# Nanobody mutations against a Bacteroidota endonuclease

The surface this nanobody covers, on an endonuclease from Bacteroidota, consists of a β-strand with neighboring loops and helices, and mixes aromatic, aliphatic and charged side chains.

Target sequence: MQFKEGYHTYYIYIITNKAKTVLYTGVTNNLKIRLQQHQDNIEFNNPTFASRYQVHYLLYYEKFTWIQEAIVREKEIKGWRREKKLDLIKIINPDLNFLNDLFQ

Starting nanobody: EVQLVESGGGLVQPGGSLRLSCAASGFTFSNNYMSWVRQAPGKGLEWIGRIDPSGSTLYNPSLKSLVTISRDNSKNTLYLQMNSLRAEDTATYYCATTDESGIITNNVKYWGQGTTVTVSS

In silico complex, binder last:
Amino acid sequence: MQFKEGYHTYYIYIITNKAKTVLYTGVTNNLKIRLQQHQDNIEFNNPTFASRYQVHYLLYYEKFTWIQEAIVREKEIKGWRREKKLDLIKIINPDLNFLNDLFQ
Amino acid sequence: EVQLVESGGGLVQPGGSLRLSCAASGFTFSNNYMSWVRQAPGKGLEWIGRIDPSGSTLYNPSLKSLVTISRDNSKNTLYLQMNSLRAEDTATYYCATTDESGIITNNVKYWGQGTTVTVSS
Repeated sequence: MQFKEGYHTYYIYIITNKAKTVLYTGVTNNLKIRLQQHQDNIEFNNPTFASRYQVHYLLYYEKFTWIQEAIVREKEIKGWRREKKLDLIKIINPDLNFLNDLFQ
Repeated sequence: EVQLVESGGGLVQPGGSLRLSCAASGFTFSNNYMSWVRQAPGKGLEWIGRIDPSGSTLYNPSLKSLVTISRDNSKNTLYLQMNSLRAEDTATYYCATTDESGIITNNVKYWGQGTTVTVSS
């Protein structure tokens, strides 16, 4: 049995603002849509909050077949101090590049 | 051709222990994330845990005290050690391998046929 992306795919992700001073960890079943929602929410919901934080730049993600695994992983990462989150991100994204174009 | 073959299932008494094996072939085992999943009769699939190529593990919290996942890359074999087994651990146990694409992924691509564990007095 083979799974295709989008059928049984869940994501955890870490997004940041342009200055990389805020890290946000989330989980979703569709990362493309979720990243757009983050950007739209910033632009439309609270101009003062949105301009200050602008958290929608993707730094890191992991794909999962199982929602239980994704939830466990997301909770684990949310509990980490910033330094540990950055250590994880840098394993595969050492320059902290924004990865949003992977989900166009 | 990718093959995953689980073995080591059987009948075990409550409180007992059992080690399951998953023999892998047809891919570079040492580069892949490997997972264990189970399905109890009449229930959905339950993720047990996964192990990455370096040996680092992540477990379902409800099963963490019950199970240990390990791998032997020289034998292309994945293991699941289960201890203090209870009747609710009766299930078919599957190993699975994930796709690695340059960003960490645990997407399952291939499944074994499963091995059945029955915990009964």

All structures and binding effects here are computed estimates that experiments would have to confirm. Each trial is compared with the parent sequence, meaning the best design so far. Numbering is sequential along each chain and follows no antibody scheme.

## Trial 1: I104→Q/K109→W/Y110→H

These mutations change CDR3 of the starting nanobody, which has no reliable placement on the target and thus no assignable contacts. Predicted binding is weaker. The variant also lacks a dependable pose, so contacts cannot explain the result.

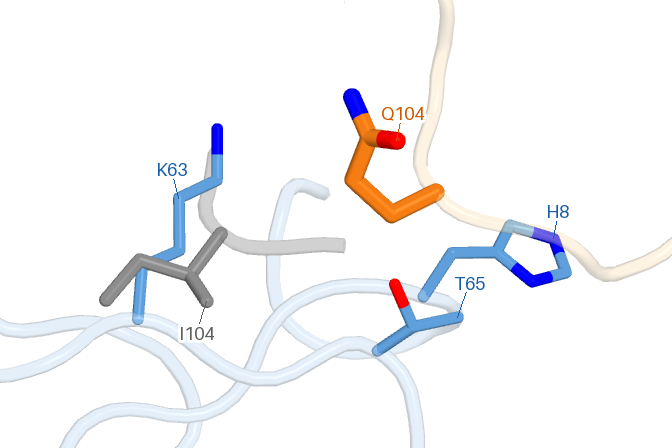
I104→Q near target H8, K63 and T65, with the old binder laid onto the new pose (old side chain gray, new orange, target residues blue). Each close-up shows one of several predicted models, with close polar atoms joined by dashes; the text follows the consensus of the predictions, so the two can differ.

## Trial 2: I103→L

Binder I103 in CDR3, whose contacts are likewise undefined, becomes its isomer leucine. The calculation disfavors the swap. Hydrophobicity is retained while the branch point moves, but the placement remains too uncertain to suggest a cause.

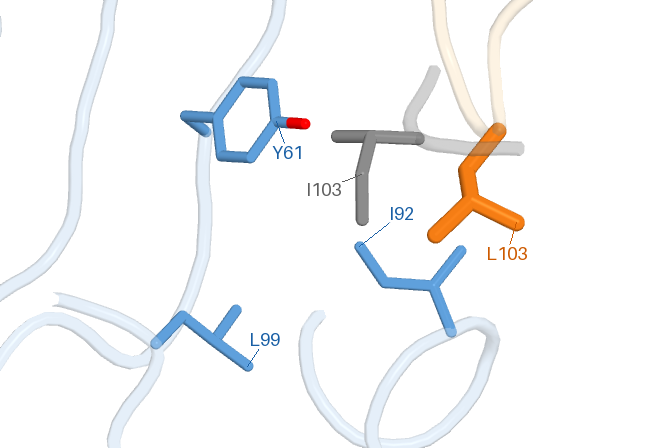
I103→L with target Y61, I92 and L99.

## Trial 3: R50→V/I104→D/Y110→D

Still without a defined interface, the binder loses a positive charge in CDR2 and gains two negative charges in CDR3. The combination is predicted to impair binding. No credible pose emerges, and the effects cannot be separated.

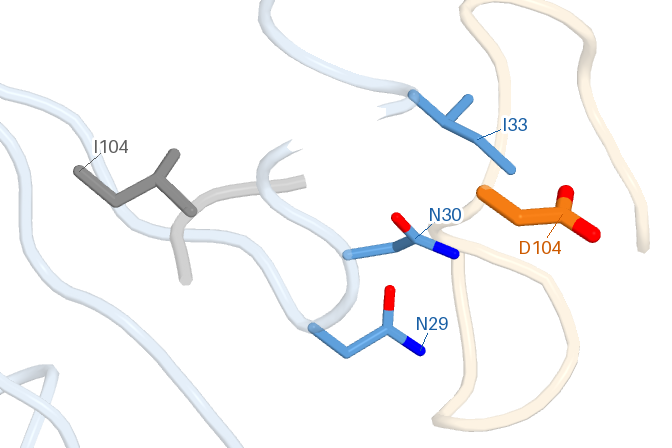
I104→D with target N29, N30 and I33, the old binder superimposed on the new pose.

## Trial 4: Y33→I

Binder Y33 in CDR1, with no established partner, trades its phenol ring for a smaller aliphatic group. The mutation is favored by the calculation and enters the parent sequence.

The nanobody now adopts a defined pose, with CDR3 along the target strand and CDR2 against the adjacent helix. Binder I33 itself makes no consistent target contact, so the effect is probably indirect, perhaps through the arrangement of nearby loops.

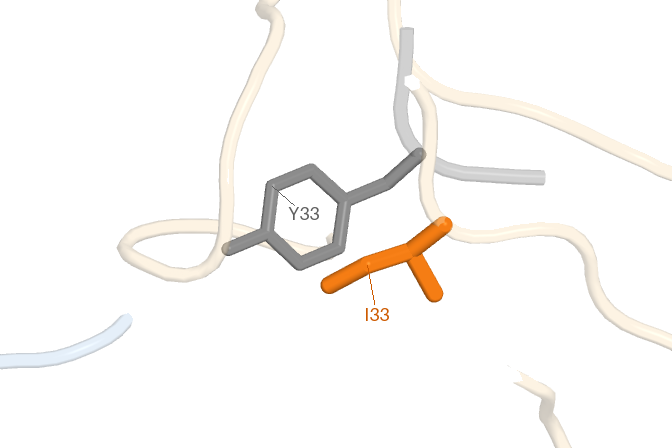
Y33→I, with no target residue close enough to draw.

## Trial 5: T105→V

Binder T105 in CDR3 rests against target K63, and valine replaces its hydroxyl with a methyl. Predicted binding weakens. V105 only grazes K63, and binder N106 stops packing against target E69. The hydroxyl may suit this charged neighborhood better than a purely nonpolar group.

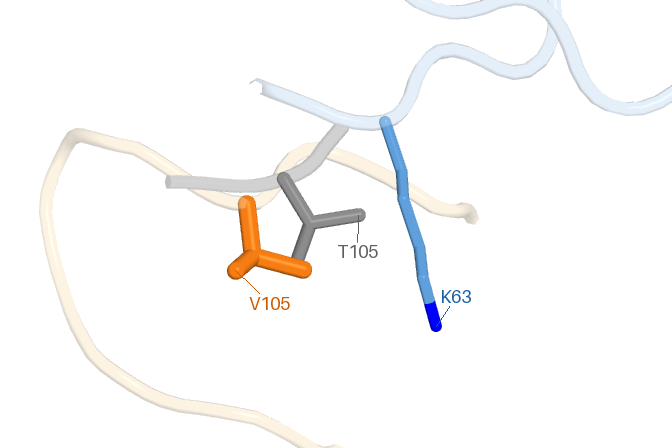
T105→V beside target K63.

## Trial 6: L58→V/T105→I/Y110→R

Binder L58 in CDR2 lies against V72 and R73 on the target helix. In CDR3, T105 meets target K63, while Y110 has no persistent partner. The calculation strongly disfavors this set, and the defined pose is lost. A shorter residue 58 may fail to reach the helix, and residue 105 again loses its hydroxyl, but neither cause is isolated.

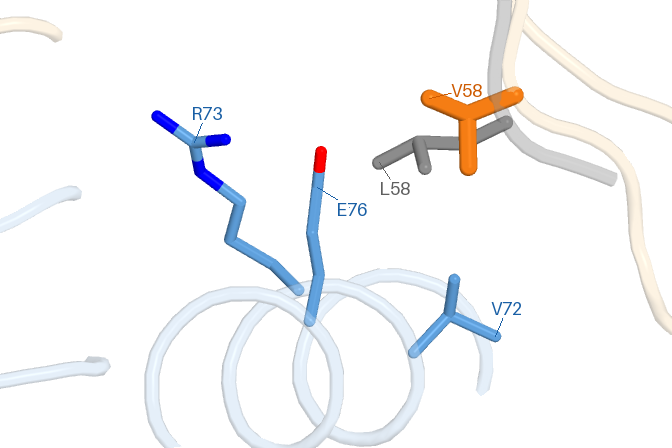
L58→V with target V72, R73 and E76.

## Trial 7: V108→L

Binder V108 in CDR3 contacts target W66 and hydrogen-bonds through its backbone to target T65. Leucine is predicted to impair binding. The placement becomes unreliable, suggesting that this parent sequence does not easily accommodate the longer side chain.

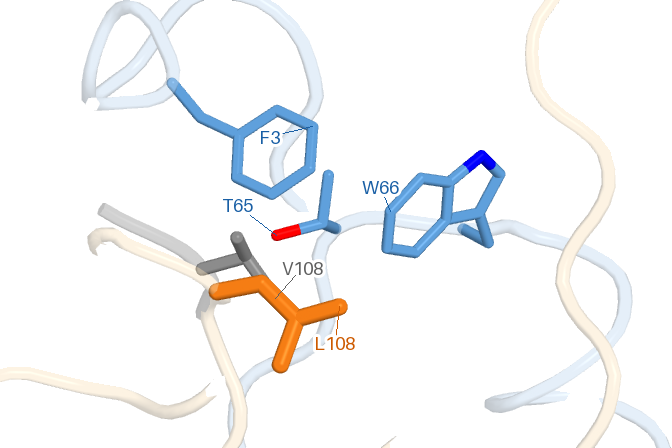
V108→L with target F3, T65 and W66.

## Trial 8: R50→E

Binder R50 in CDR2 packs against target E69 and forms a salt bridge with it, while also lying near the positive target R73. With the charge reversed, predicted binding is far weaker and no dependable pose remains. Repulsion from E69 probably replaces the salt bridge and outweighs any attraction to R73.

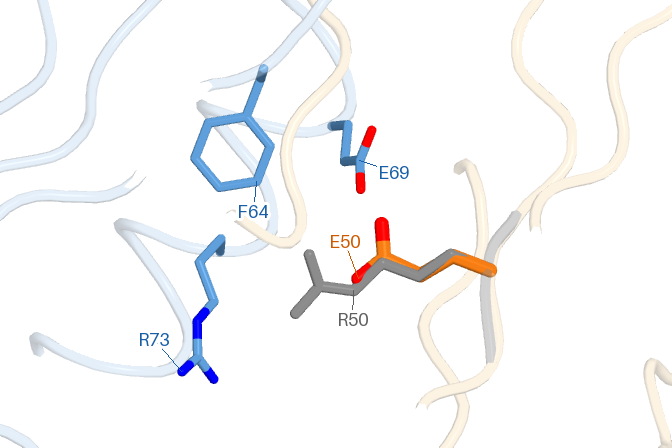
R50→E with target F64, E69 and R73, the variant laid onto the earlier pose.

## Trial 9: N106→E

Binder N106 in CDR3 pairs its backbone with those of target K63 and T65, and both touches and hydrogen-bonds to target E69. Glutamate is heavily disfavored by the calculation. The pose becomes uncertain, plausibly because an amide that can donate a hydrogen bond to E69 gives way to a carboxylate that repels it.

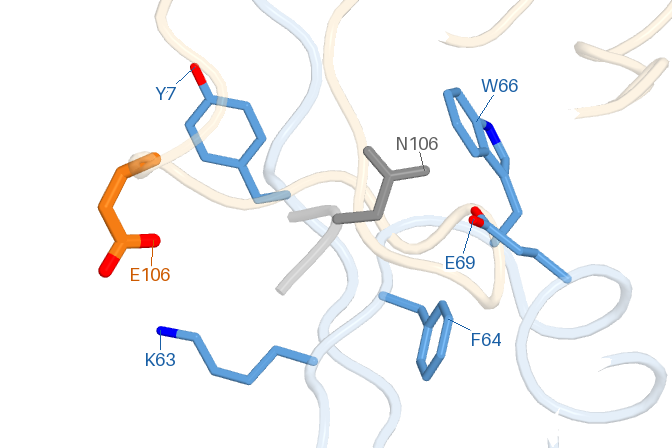
N106→E with target K63, F64, W66 and E69, the variant laid onto the earlier pose.

## Trial 10: N107→I

Binder N107 in CDR3 leans on target K63. Isoleucine is predicted to improve binding and is carried forward.

I107 reaches target F64 as well as K63, and nonpolar packing against the aromatic ring is a likely benefit. Nearby, binder I103 gains contact with target I91, while binder T105 loses its packing against K63. Binder N106 exchanges its contacts with target E69 for F64 packing and a hydrogen bond to the K63 backbone.

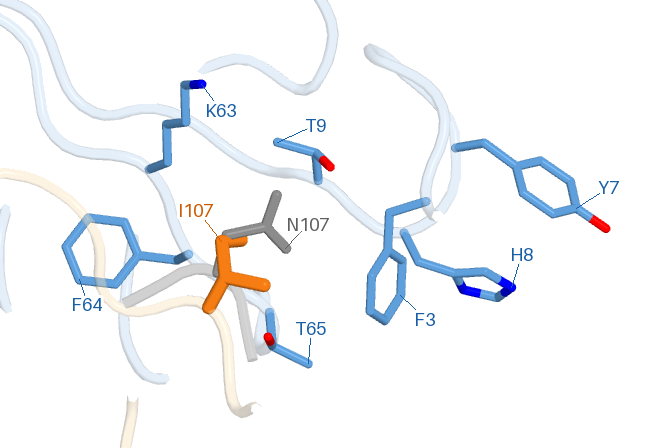
N107→I with target residues including T9, K63, F64 and T65.

## Trial 11: V108→L

The leucine substitution recurs, now beside binder I107, with V108 still touching target W66 and bonding to target T65. Predicted binding is essentially unchanged, and the parent sequence keeps valine.

L108 retains the W66 contact but loses the T65 bond, and binder R50 no longer packs against target E69. Tolerance of leucine seems to depend on the neighboring sequence, with no advantage in either setting.

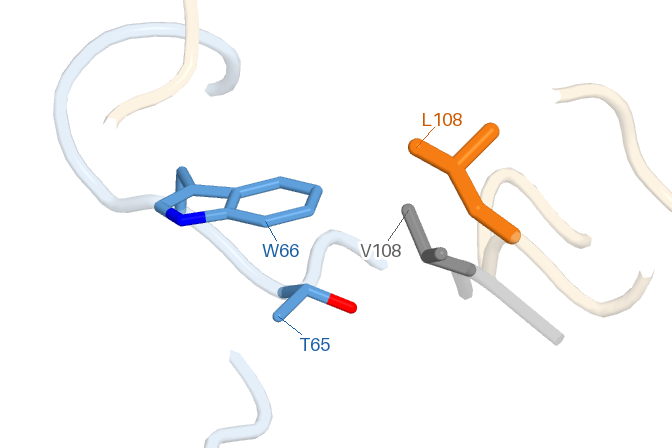
V108→L with target T65 and W66.

## Trial 12: N106→R

Binder N106 now hydrogen-bonds to the target backbone at K63 and T65 and lies against target F64. The calculation disfavors arginine.

R106 keeps the F64 contact and K63 backbone pairing and adds a salt bridge to target E62, but loses the T65 bond and approaches the positive target R73. Packing also disappears between binder I104 and target Y60, and between binder R50 and target E69. The new salt bridge apparently cannot repay these costs.

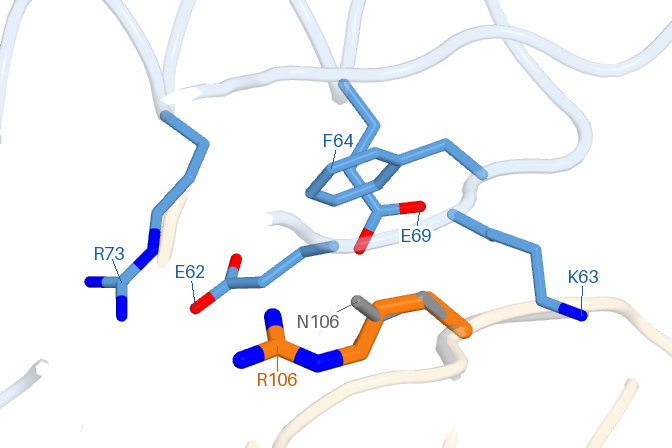
N106→R with target E62, K63, F64, E69 and R73.

## Trial 13: T28→A/T57→K/T98→P

These binder threonines lie in CDR1, CDR2 and CDR3, respectively, and none consistently touches the target. Predicted binding is stronger, so all three mutations join the parent sequence.

The replacements make no lasting target contacts either. However, binder T105 regains target K63, and binder N106 returns to target E69, giving up F64 and its extra bond to the K63 backbone. Binder I103 loosens from target I91. Proline might restrain CDR3 in a useful shape, but no single mutation can be credited.

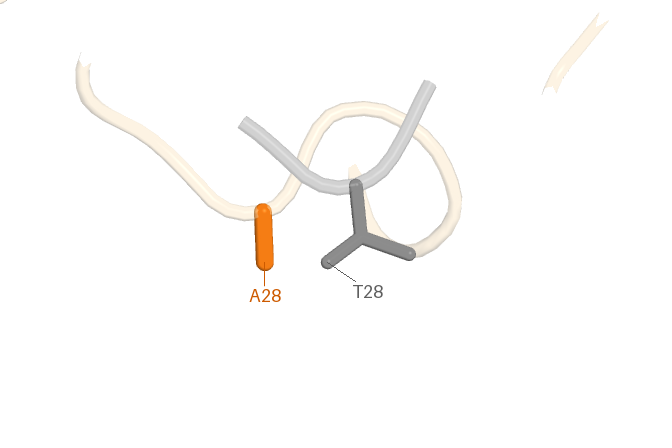
T28→A, with no target residue near enough to show.

## Trial 14: S101→V

Binder S101 in CDR3 has no regular target partner. Valine is predicted to impair binding.

V101 also stays off the target, yet binder N106 loses hydrogen bonds to target T65 and E69, and binder T105 loses its packing against target K63. New contacts from binder I103, I104 and N106 to target I91, Y61 and the K63 backbone, respectively, apparently fall short of compensating. The β-branched side chain may shift the loop.

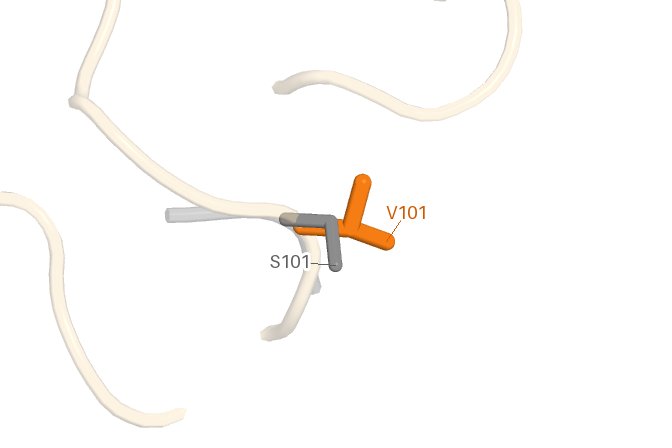
S101→V, with no target residue within drawing range.

## Trial 15: I103→G/T105→D/K109→V

In CDR3, I103 lightly brushes target Y60, E62, R73, L88 and I91, T105 contacts target K63, and K109 has no stable partner. Predicted binding is much weaker, and the variant cannot be placed reliably. Glycine may loosen the loop, and the more negative charge may suit target E62 and E69 poorly, though the contributions are unresolved.

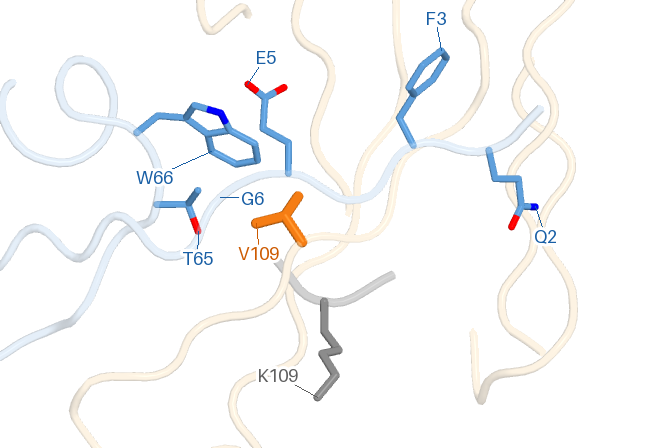
K109→V with target residues including Q2, F3, T65 and W66.

## Trial 16: I104→Y/N106→T/K109→Q

Binder I104 nestles against target Y60 and I92 and pairs with the target K63 backbone. Binder N106 bonds to target K63, T65 and E69, while binder K109 remains unengaged. Together the mutations are predicted to impair binding severely.

Y104 keeps only I92 packing, T106 keeps only E69 packing, and Q109 skims target Q2 and F3. Binder T105 also loses its K63 contact. Losing the backbone pairing at both 104 and 106 is a likely cause, whichever mutation triggers it.

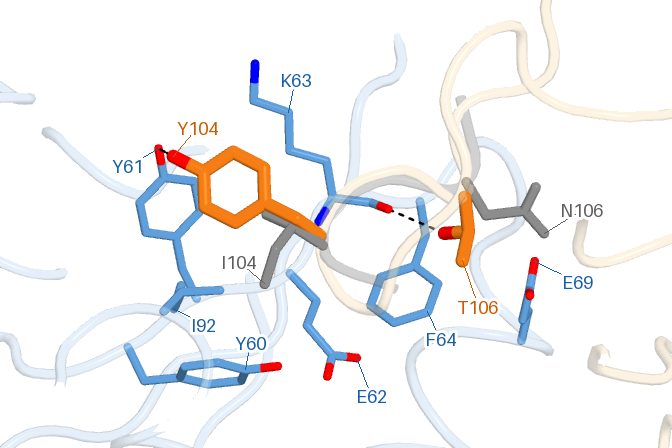
N106→T and I104→Y with target Y60 through F64, E69 and I92.

## Trial 17: I104→G/I107→P/V108→E

Binder I104 engages target Y60, I92 and the K63 backbone, binder I107 covers target T9, K63 and F64, and the binder V108 backbone bonds to target T65. This set is strongly disfavored by the calculation and leaves no trustworthy pose. Glycine removes a packing side chain, proline removes a backbone hydrogen-bond donor, and glutamate adds charge near target W66. Any of these could disrupt pairing with the strand.

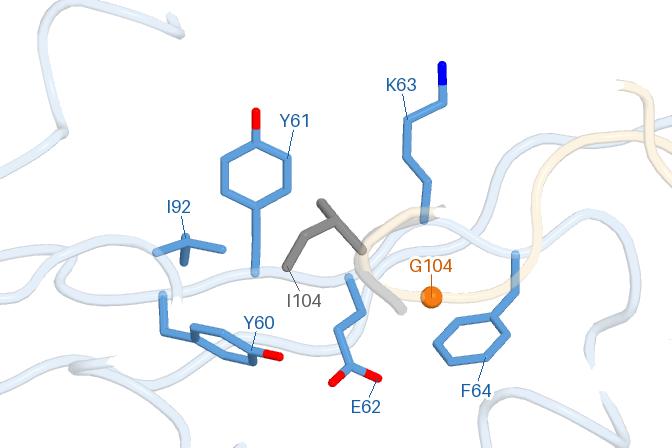
I104→G with target Y60 through F64 and I92.

## Final design: T28→A/Y33→I/T57→K/T98→P/N107→I

The best design overall comes from trial 13: EVQLVESGGGLVQPGGSLRLSCAASGFAFSNNIMSWVRQAPGKGLEWIGRIDPSGSKLYNPSLKSLVTISRDNSKNTLYLQMNSLRAEDTATYYCATPDESGIITNIVKYWGQGTTVTVSS

Its predicted binding is far stronger than that of the start, and confidence in the modelled interface is moderate. Among the mutated residues, only I107 consistently touches the target.

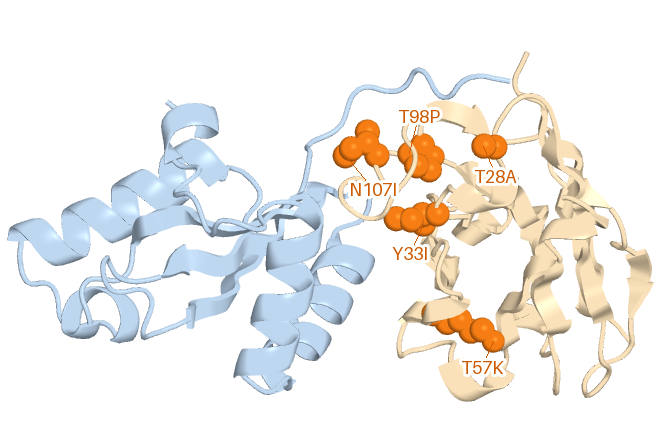
The final complex, with the target pale blue, the binder pale orange and side chains that differ from the start as orange spheres.

## What this target wants from a binder

The predictions favor a CDR3 whose backbone bonds to target K63 and T65 through binder positions 104, 106 and 108. Isoleucine suits 104, against target Y60 and I92, and 107, against target T9, K63 and F64. Between them, the small polar T105 and N106 are preferred, with N106 bonding to target E69.

On the helix, the favored design pairs the positive binder R50 with target E69 and sets the nonpolar binder L58 against target V72 and R73. Framework residues, never varied here, add hydrophobic packing: binder V37, L45 and W47 surround target W66, binder L45 and W111 meet target F3, and binder P61 touches target V72.

Away from direct contact, the calculations favor binder I33, S101 and the A28/K57/P98 combination. They argue against acidic residues facing target E69, long charged side chains at binder 106, loss of the hydroxyl at 105, and combinations that disturb the backbone pairing of CDR3.